The starting design is a minibinder of 82 residues, set against a bacterial HTH cro/C1-type domain-containing protein. The target sequence may cover just one domain of that protein.

Target: MKKNYIETKNVQDICKMLHLPTKEASRISVKVGIAVAIRNKIEKQHLTQIEASKKAGIGRTVITAIVNGNLASISTDRLLDVAEGLGLRVRLEVA

Starting design: GPKSSLVFLFNPDGSIIAYDVERGAEELARELRERHPDSIVLVMPYDPKDPEGFKAKLKKVLFKGLVFIPQKLYDKRARKNQ

Every complex here is a computer model, and every outcome is a prediction, not a measurement.

The binder's second strand lies alongside a target strand, with binder I16, A18 and D20 making backbone hydrogen bonds to target T8, I6 and N4. Its second helix lays F54, L58, L62, F63, L66 and V67 across a largely nonpolar target surface that includes V11, I14, L18, L20, I28 and V32. Farther along, the helix reaches target V36 and R39. Each new design is made from the working design, the best so far, and compared with it. Changes always name binder residues.

What does F63I, in the second helix, do to the starting design?

Result: It is predicted to impair binding severely. Binder F63 lies against target I28, K31, V32, L71 and A72, whereas the isoleucine design cannot be placed reliably. A shorter side chain that branches near the backbone probably cannot fill the space of the ring.

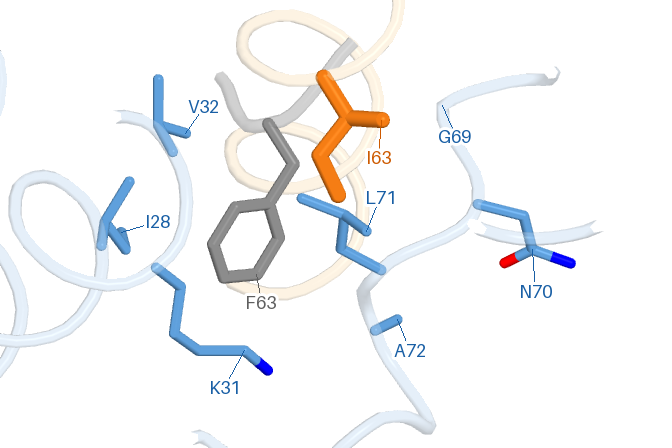
F63I near target I28, K31, V32, L71 and A72, with the old side chain gray, the new one orange and target residues blue. These views use one predicted model apiece and draw its polar contacts as dashes; only those that persist from model to model count as bonds in the text.

How do F54L and F63M fare together in that helix?

Result: The design ranks worse. Binder F54 rests on target L18, but leucine holds no consistent contact. Methionine at 63 keeps most of the ring's partners and loses target K31. Both changes give up an aromatic surface, and either could be responsible.

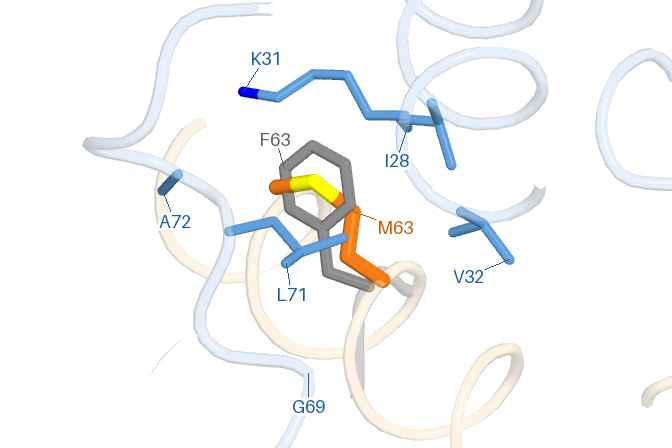
F63M among target I28, K31, V32, L71 and A72.

What follows from S15T in the second strand, with F68D in the second helix?

Result: The pair is predicted to impair binding greatly, and the model settles on no dependable placement. Binder S15 only grazes target T8 and K9, while binder F68 leans on target N68. Trading that ring for a small charged group is the more drastic change, but their effects cannot be separated.

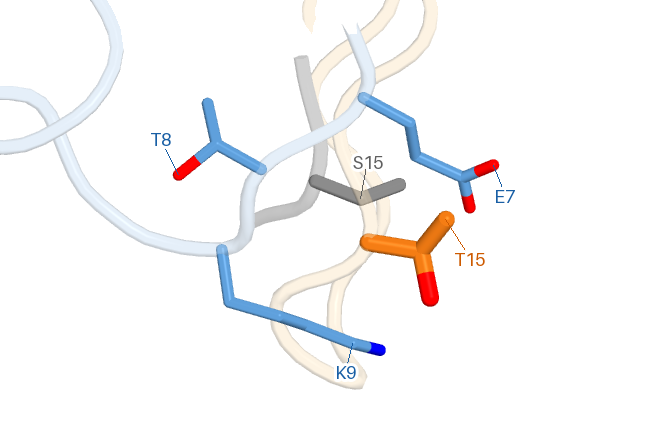
S15T, laid onto the earlier pose, beside target E7, T8 and K9.

What happens with V67Q in the second helix?

Result: This ranks far worse. Binder V67 fits against target V32 and G69, and its backbone hydrogen-bonds to target R39. Glutamine only brushes these and neighboring residues. A longer, polar side chain seems poorly suited to a spot that a compact hydrophobic one fills.

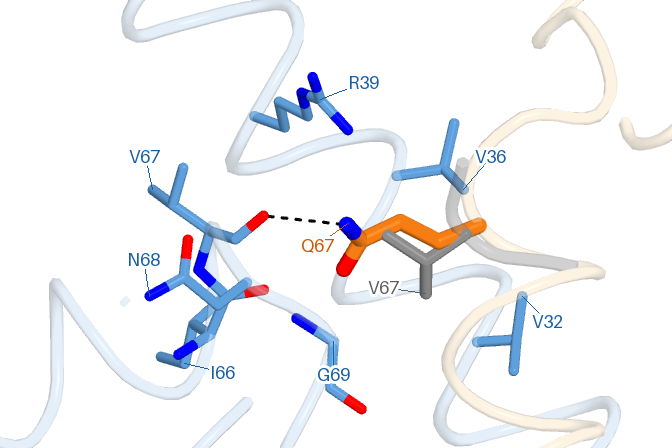
V67Q among target V32, V36, R39 and G69.

And P70D, a turn farther along?

Result: The change is predicted to improve binding. Like the proline, aspartate touches target V36, but it adds a salt bridge to target R39. Elsewhere, binder I16 gains contact with target V11, and binder Y74 with target N40. The charge pairing is a likely benefit, and removing proline may also ease the helix. The working design now carries P70D.

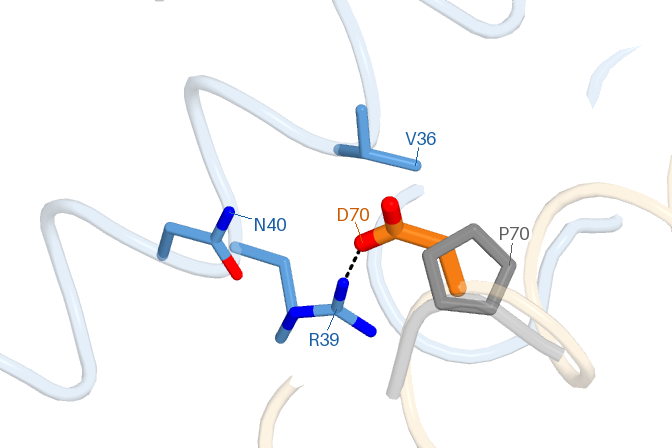
P70D beside target V36, R39 and N40.

How do K55R and K76L, toward opposite ends of the helix, compare?

Result: The ranking is about level. Arginine at 55 lies on target L20 as lysine does, with a similar charge and long stem. Neither residue at 76 has a lasting contact with the target. Neither change is kept.

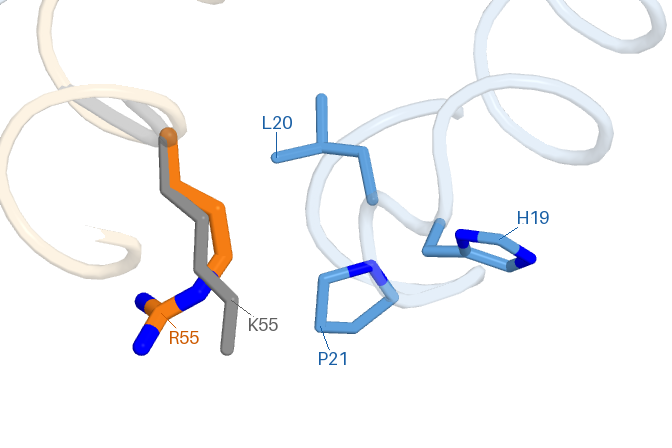
K55R beside target H19, L20 and P21.

What comes of L6I in the first strand, with L66V in the second helix?

Result: The design ranks much worse. Binder L6 just skims target L18, and isoleucine loses even that. Binder L66 spans target V11 and V32, but valine reaches only V32. The shorter side chain may leave a gap, though L6I could contribute too.

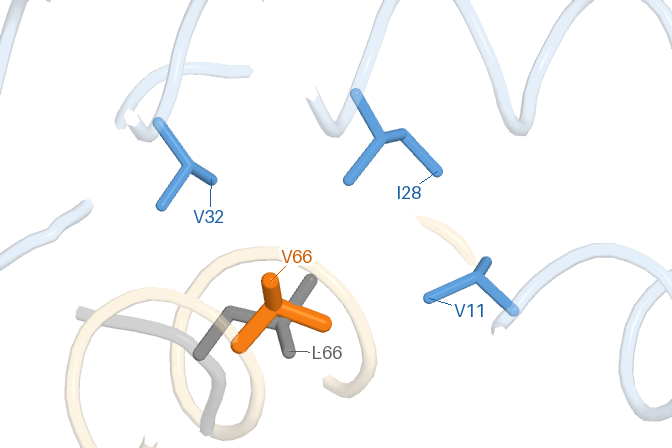
L66V near target V11, I28 and V32.

What about A18I in the paired strand, with L62I in the second helix?

Result: Together they are predicted to impair binding sharply. Position 18 keeps its backbone bond to target I6 and now touches target I14, while position 62 still meets target I14 and I28. However, binder F8 loses target L18, and binder I16 loses target V11. The added bulk or altered branching may unsettle the surrounding fit.

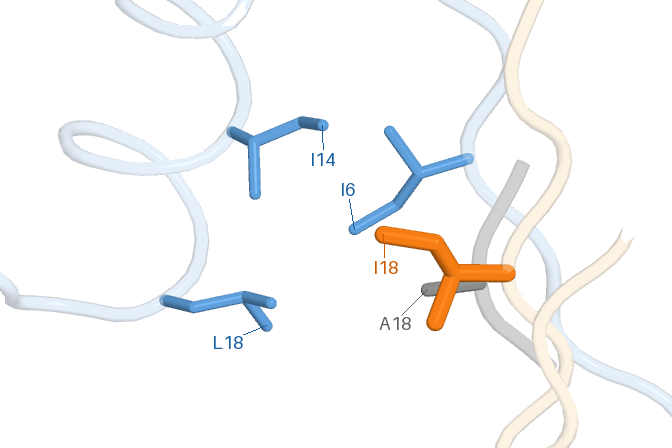
A18I near target I6, I14 and L18.

Where do L6F in the first strand and Q71D in the helix leave the design?

Result: It ranks worse, despite new contacts. Phenylalanine at 6 sits more fully on target L18. In the working design, binder Q71 hydrogen-bonds to target R39 and E43, whereas aspartate forms a salt bridge with R39 and gives up E43. Another acid near E43 may be unfavorable, although binder D75 no longer lies close to that like charge. The contacts do not settle the cause.

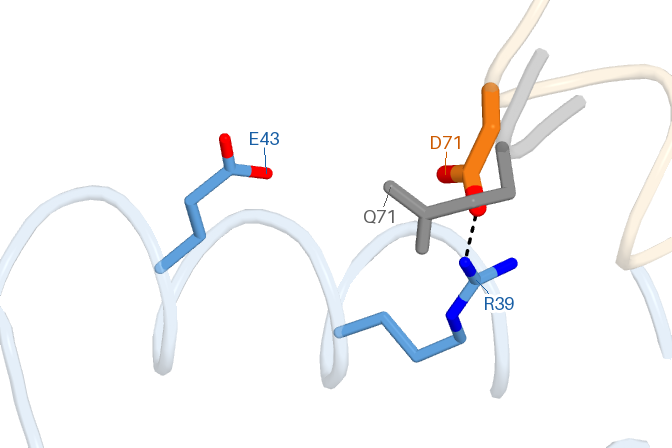
Q71D beside target R39 and E43.

What is the effect of A18L in the strand and F63L in the helix?

Result: They are predicted to impair binding. Leucine at 18 reaches target I14 and L18, but binder F8 and I16 again lose target L18 and V11, respectively. Leucine at 63 holds target I28, L71 and A72 while letting go of K31 and V32. It covers less than the ring does, though its share of the decline is unknown.

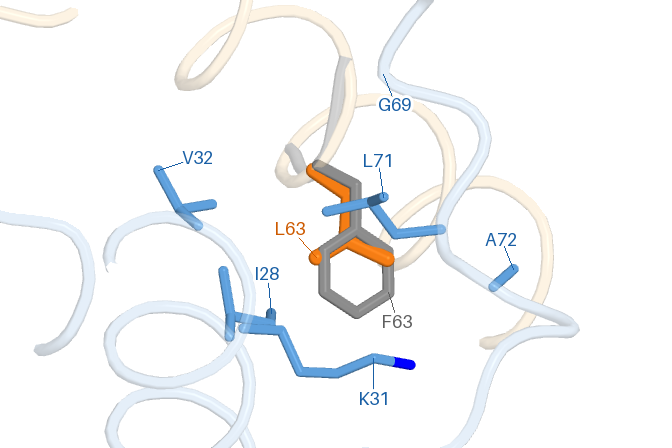
F63L among target I28, K31, V32, L71 and A72.

How does L62I fare when its partner is A18R?

Result: The combination ranks far worse. Arginine keeps the backbone bond to target I6 and adds no contact, while isoleucine at 62 picks up target L18. Binder I16 loses target V11 and one of its hydrogen bonds to target T8, and binder Q71 swaps its bond to target E43 for one to N40. A long, charged residue may disturb the strand, but L62I is common to this design and the A18I design and could also be costly.

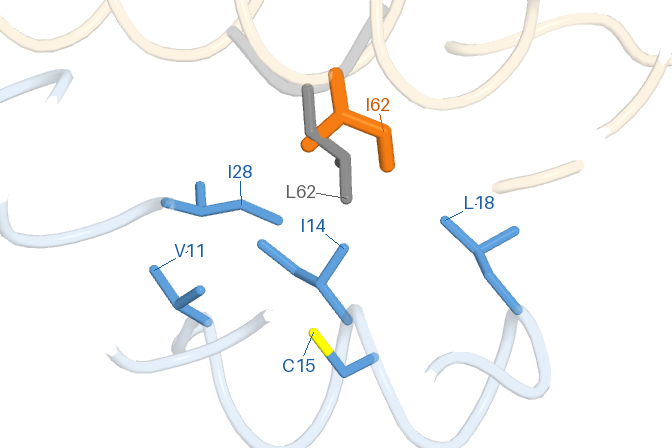
L62I among target V11, I14, L18 and I28.

What does L66F do alone?

Result: It is predicted to impair binding. The ring meets target V11 and V32, as leucine does, but binder I16 loses V11 and binder F63 loses V32. I16 also drops a hydrogen bond to target T8, and new contacts elsewhere do not appear to compensate. The larger residue probably crowds its neighbors. Taken with the valine design, this suggests that leucine's size suits the space.

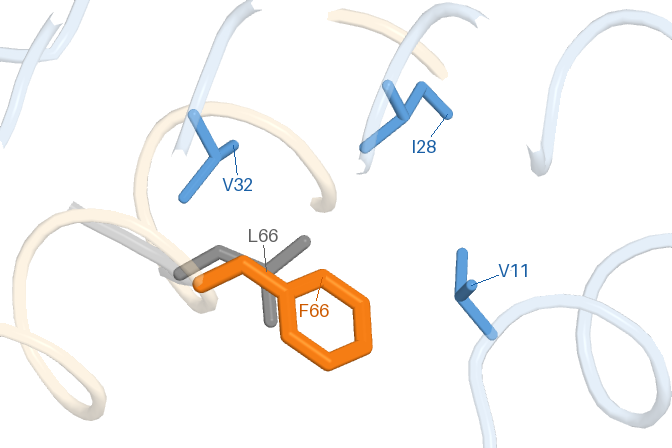
L66F near target V11, I28 and V32.

And A18L by itself?

Result: This design ranks worse. Leucine retains the backbone bond to target I6 and reaches target L18, which binder F8 no longer touches. Binder L62 gains target V11, while binder I16 loses both V11 and a hydrogen bond to target T8. Every larger residue tried at 18 comes with lost I16 contacts, so alanine probably helps by leaving room.

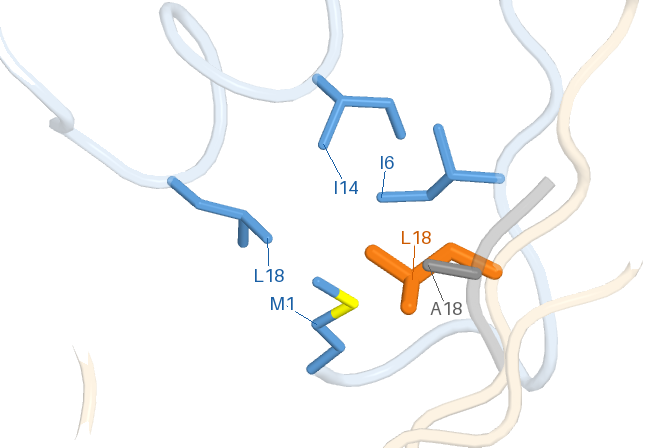
A18L near target I6, I14 and L18.

What happens when the helix takes both L62R and Q71E?

Result: The pair is predicted to impair binding heavily, and no trustworthy arrangement emerges. Binder L62 normally nestles against target I14 and I28, an oily setting for arginine's charge. Glutamate at 71 would put an acid where glutamine bonds to target R39 and the acidic E43. Either could hurt.

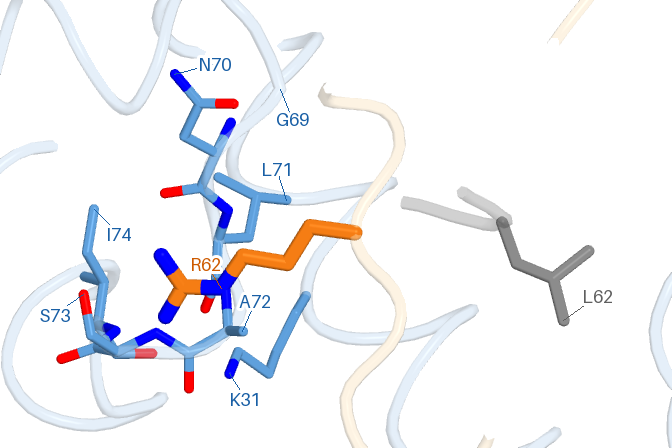
L62R, laid onto the earlier pose, near target K31, N70, L71 and A72.

What happens when it takes K55R and Q71K?

Result: The design ranks better. Position 55 stays on target L20. Lysine at 71 gives up glutamine's hydrogen bonds, but still lies along target R39 and forms a salt bridge with target E43. That bridge is a plausible source of the gain, since the earlier design with K55R ranked level, but Q71K is not tested alone. Both changes join P70D in the working design.

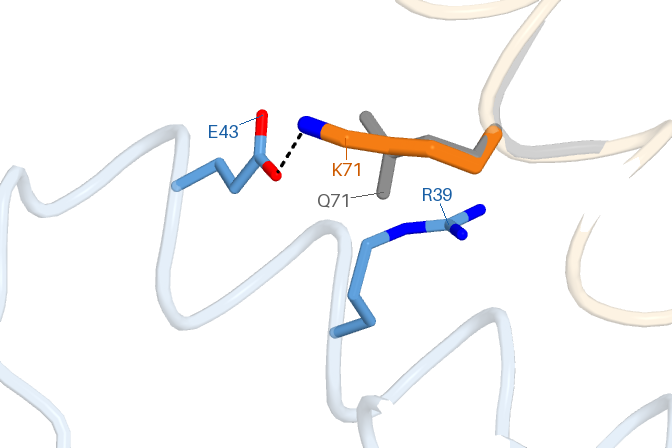
Q71K beside target R39 and E43.

How does K64I, in the middle of the helix, compare?

Result: Predicted binding is essentially unchanged. Binder K64 hydrogen-bonds to target N70 and the backbone of target N68. Isoleucine instead rests on target G69, and binder F8 loses target I14. The lysine's bonds appear replaceable, perhaps because the new contact offsets them. The working design keeps K64.

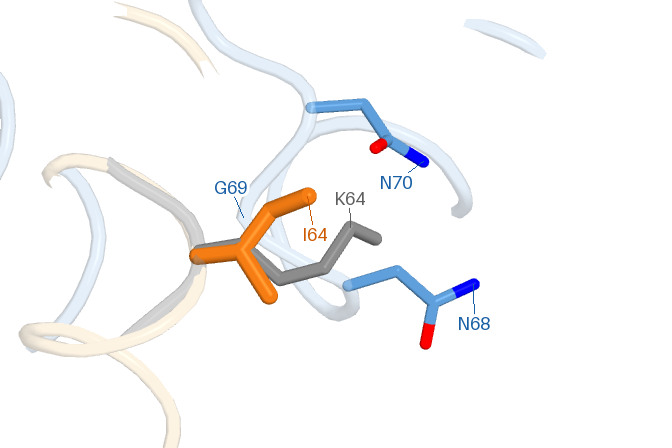
K64I beside target N68, G69 and N70.

What does L58R do, nearer the start of the helix?

Result: It ranks much worse. Binder L58 covers target L18 and L20. Arginine stays on L18 and hydrogen-bonds to its backbone, but leaves L20. Although binder L62 gains target L18, binder F8 loses target I14, and binder I16 loses target V11 and a bond to T8. The new hydrogen bond seems a poor trade for bringing charge into this hydrophobic patch.

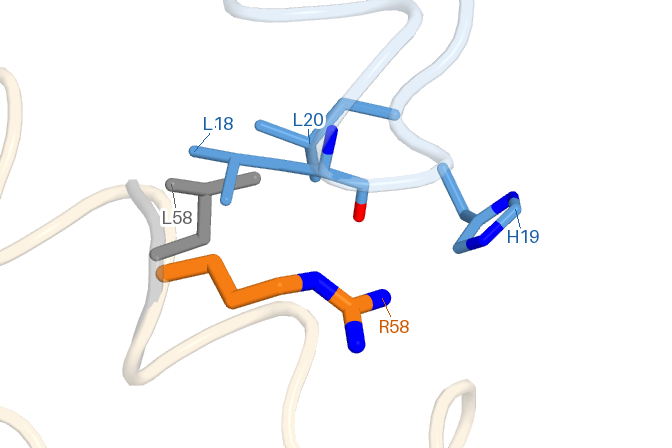
L58R beside target L18, H19 and L20.

What do K64M and Y74Q do together in the helix?

Result: They are predicted to impair binding. Methionine at 64 loses the lysine's hydrogen bonds and finds no stable partner. Binder Y74 lies across target N40 and E43, whereas glutamine scarcely reaches N40. The binder shifts, gaining contacts at positions 6, 15 and 55 and losing some at F8 and I16. Since K64I is tolerated, the missing tyrosine ring is a reasonable suspect, but neither change is isolated.

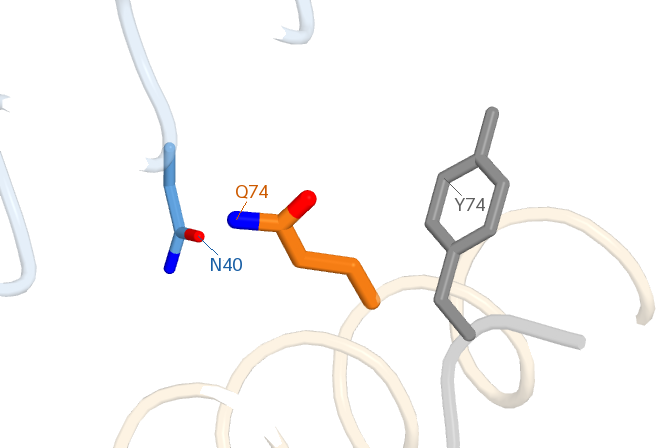
Y74Q near target N40, with the old binder laid onto the new pose.

The best design overall carries K55R, P70D and Q71K. It ranks far better than the starting design, and its interface is modeled with confidence.

Final design: GPKSSLVFLFNPDGSIIAYDVERGAEELARELRERHPDSIVLVMPYDPKDPEGFRAKLKKVLFKGLVFIDKKLYDKRARKNQ

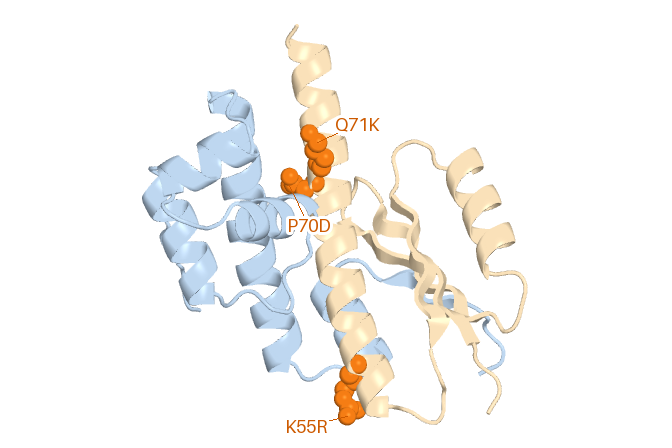
The final complex, with the target pale blue, the binder pale orange and the side chains that differ from the start as orange spheres.

For this target, the predictions favor a binder strand paired through positions 16, 18 and 20, with a small residue at 18 that leaves room for F8 and I16. Beside it, they favor a closely fitted hydrophobic helix face: leucine at 58 over target L18 and L20, phenylalanine at 63 among target I28, K31, V32, L71 and A72, leucine at 66 between target V11 and V32, and valine at 67. Binder F54, L62, F68 and Y74 also seem worth keeping, though they are only changed in pairs. Positions 55, 64 and 76 appear more tolerant.

At the polar edge, the predictions favor matched charges: aspartate at 70 for target R39 and, less certainly, lysine at 71 for target E43. They disfavor extra bulk at 18 or 66, a polar or charged side chain at 58 or 67, loss of the ring at 63, and possibly an acid at 71.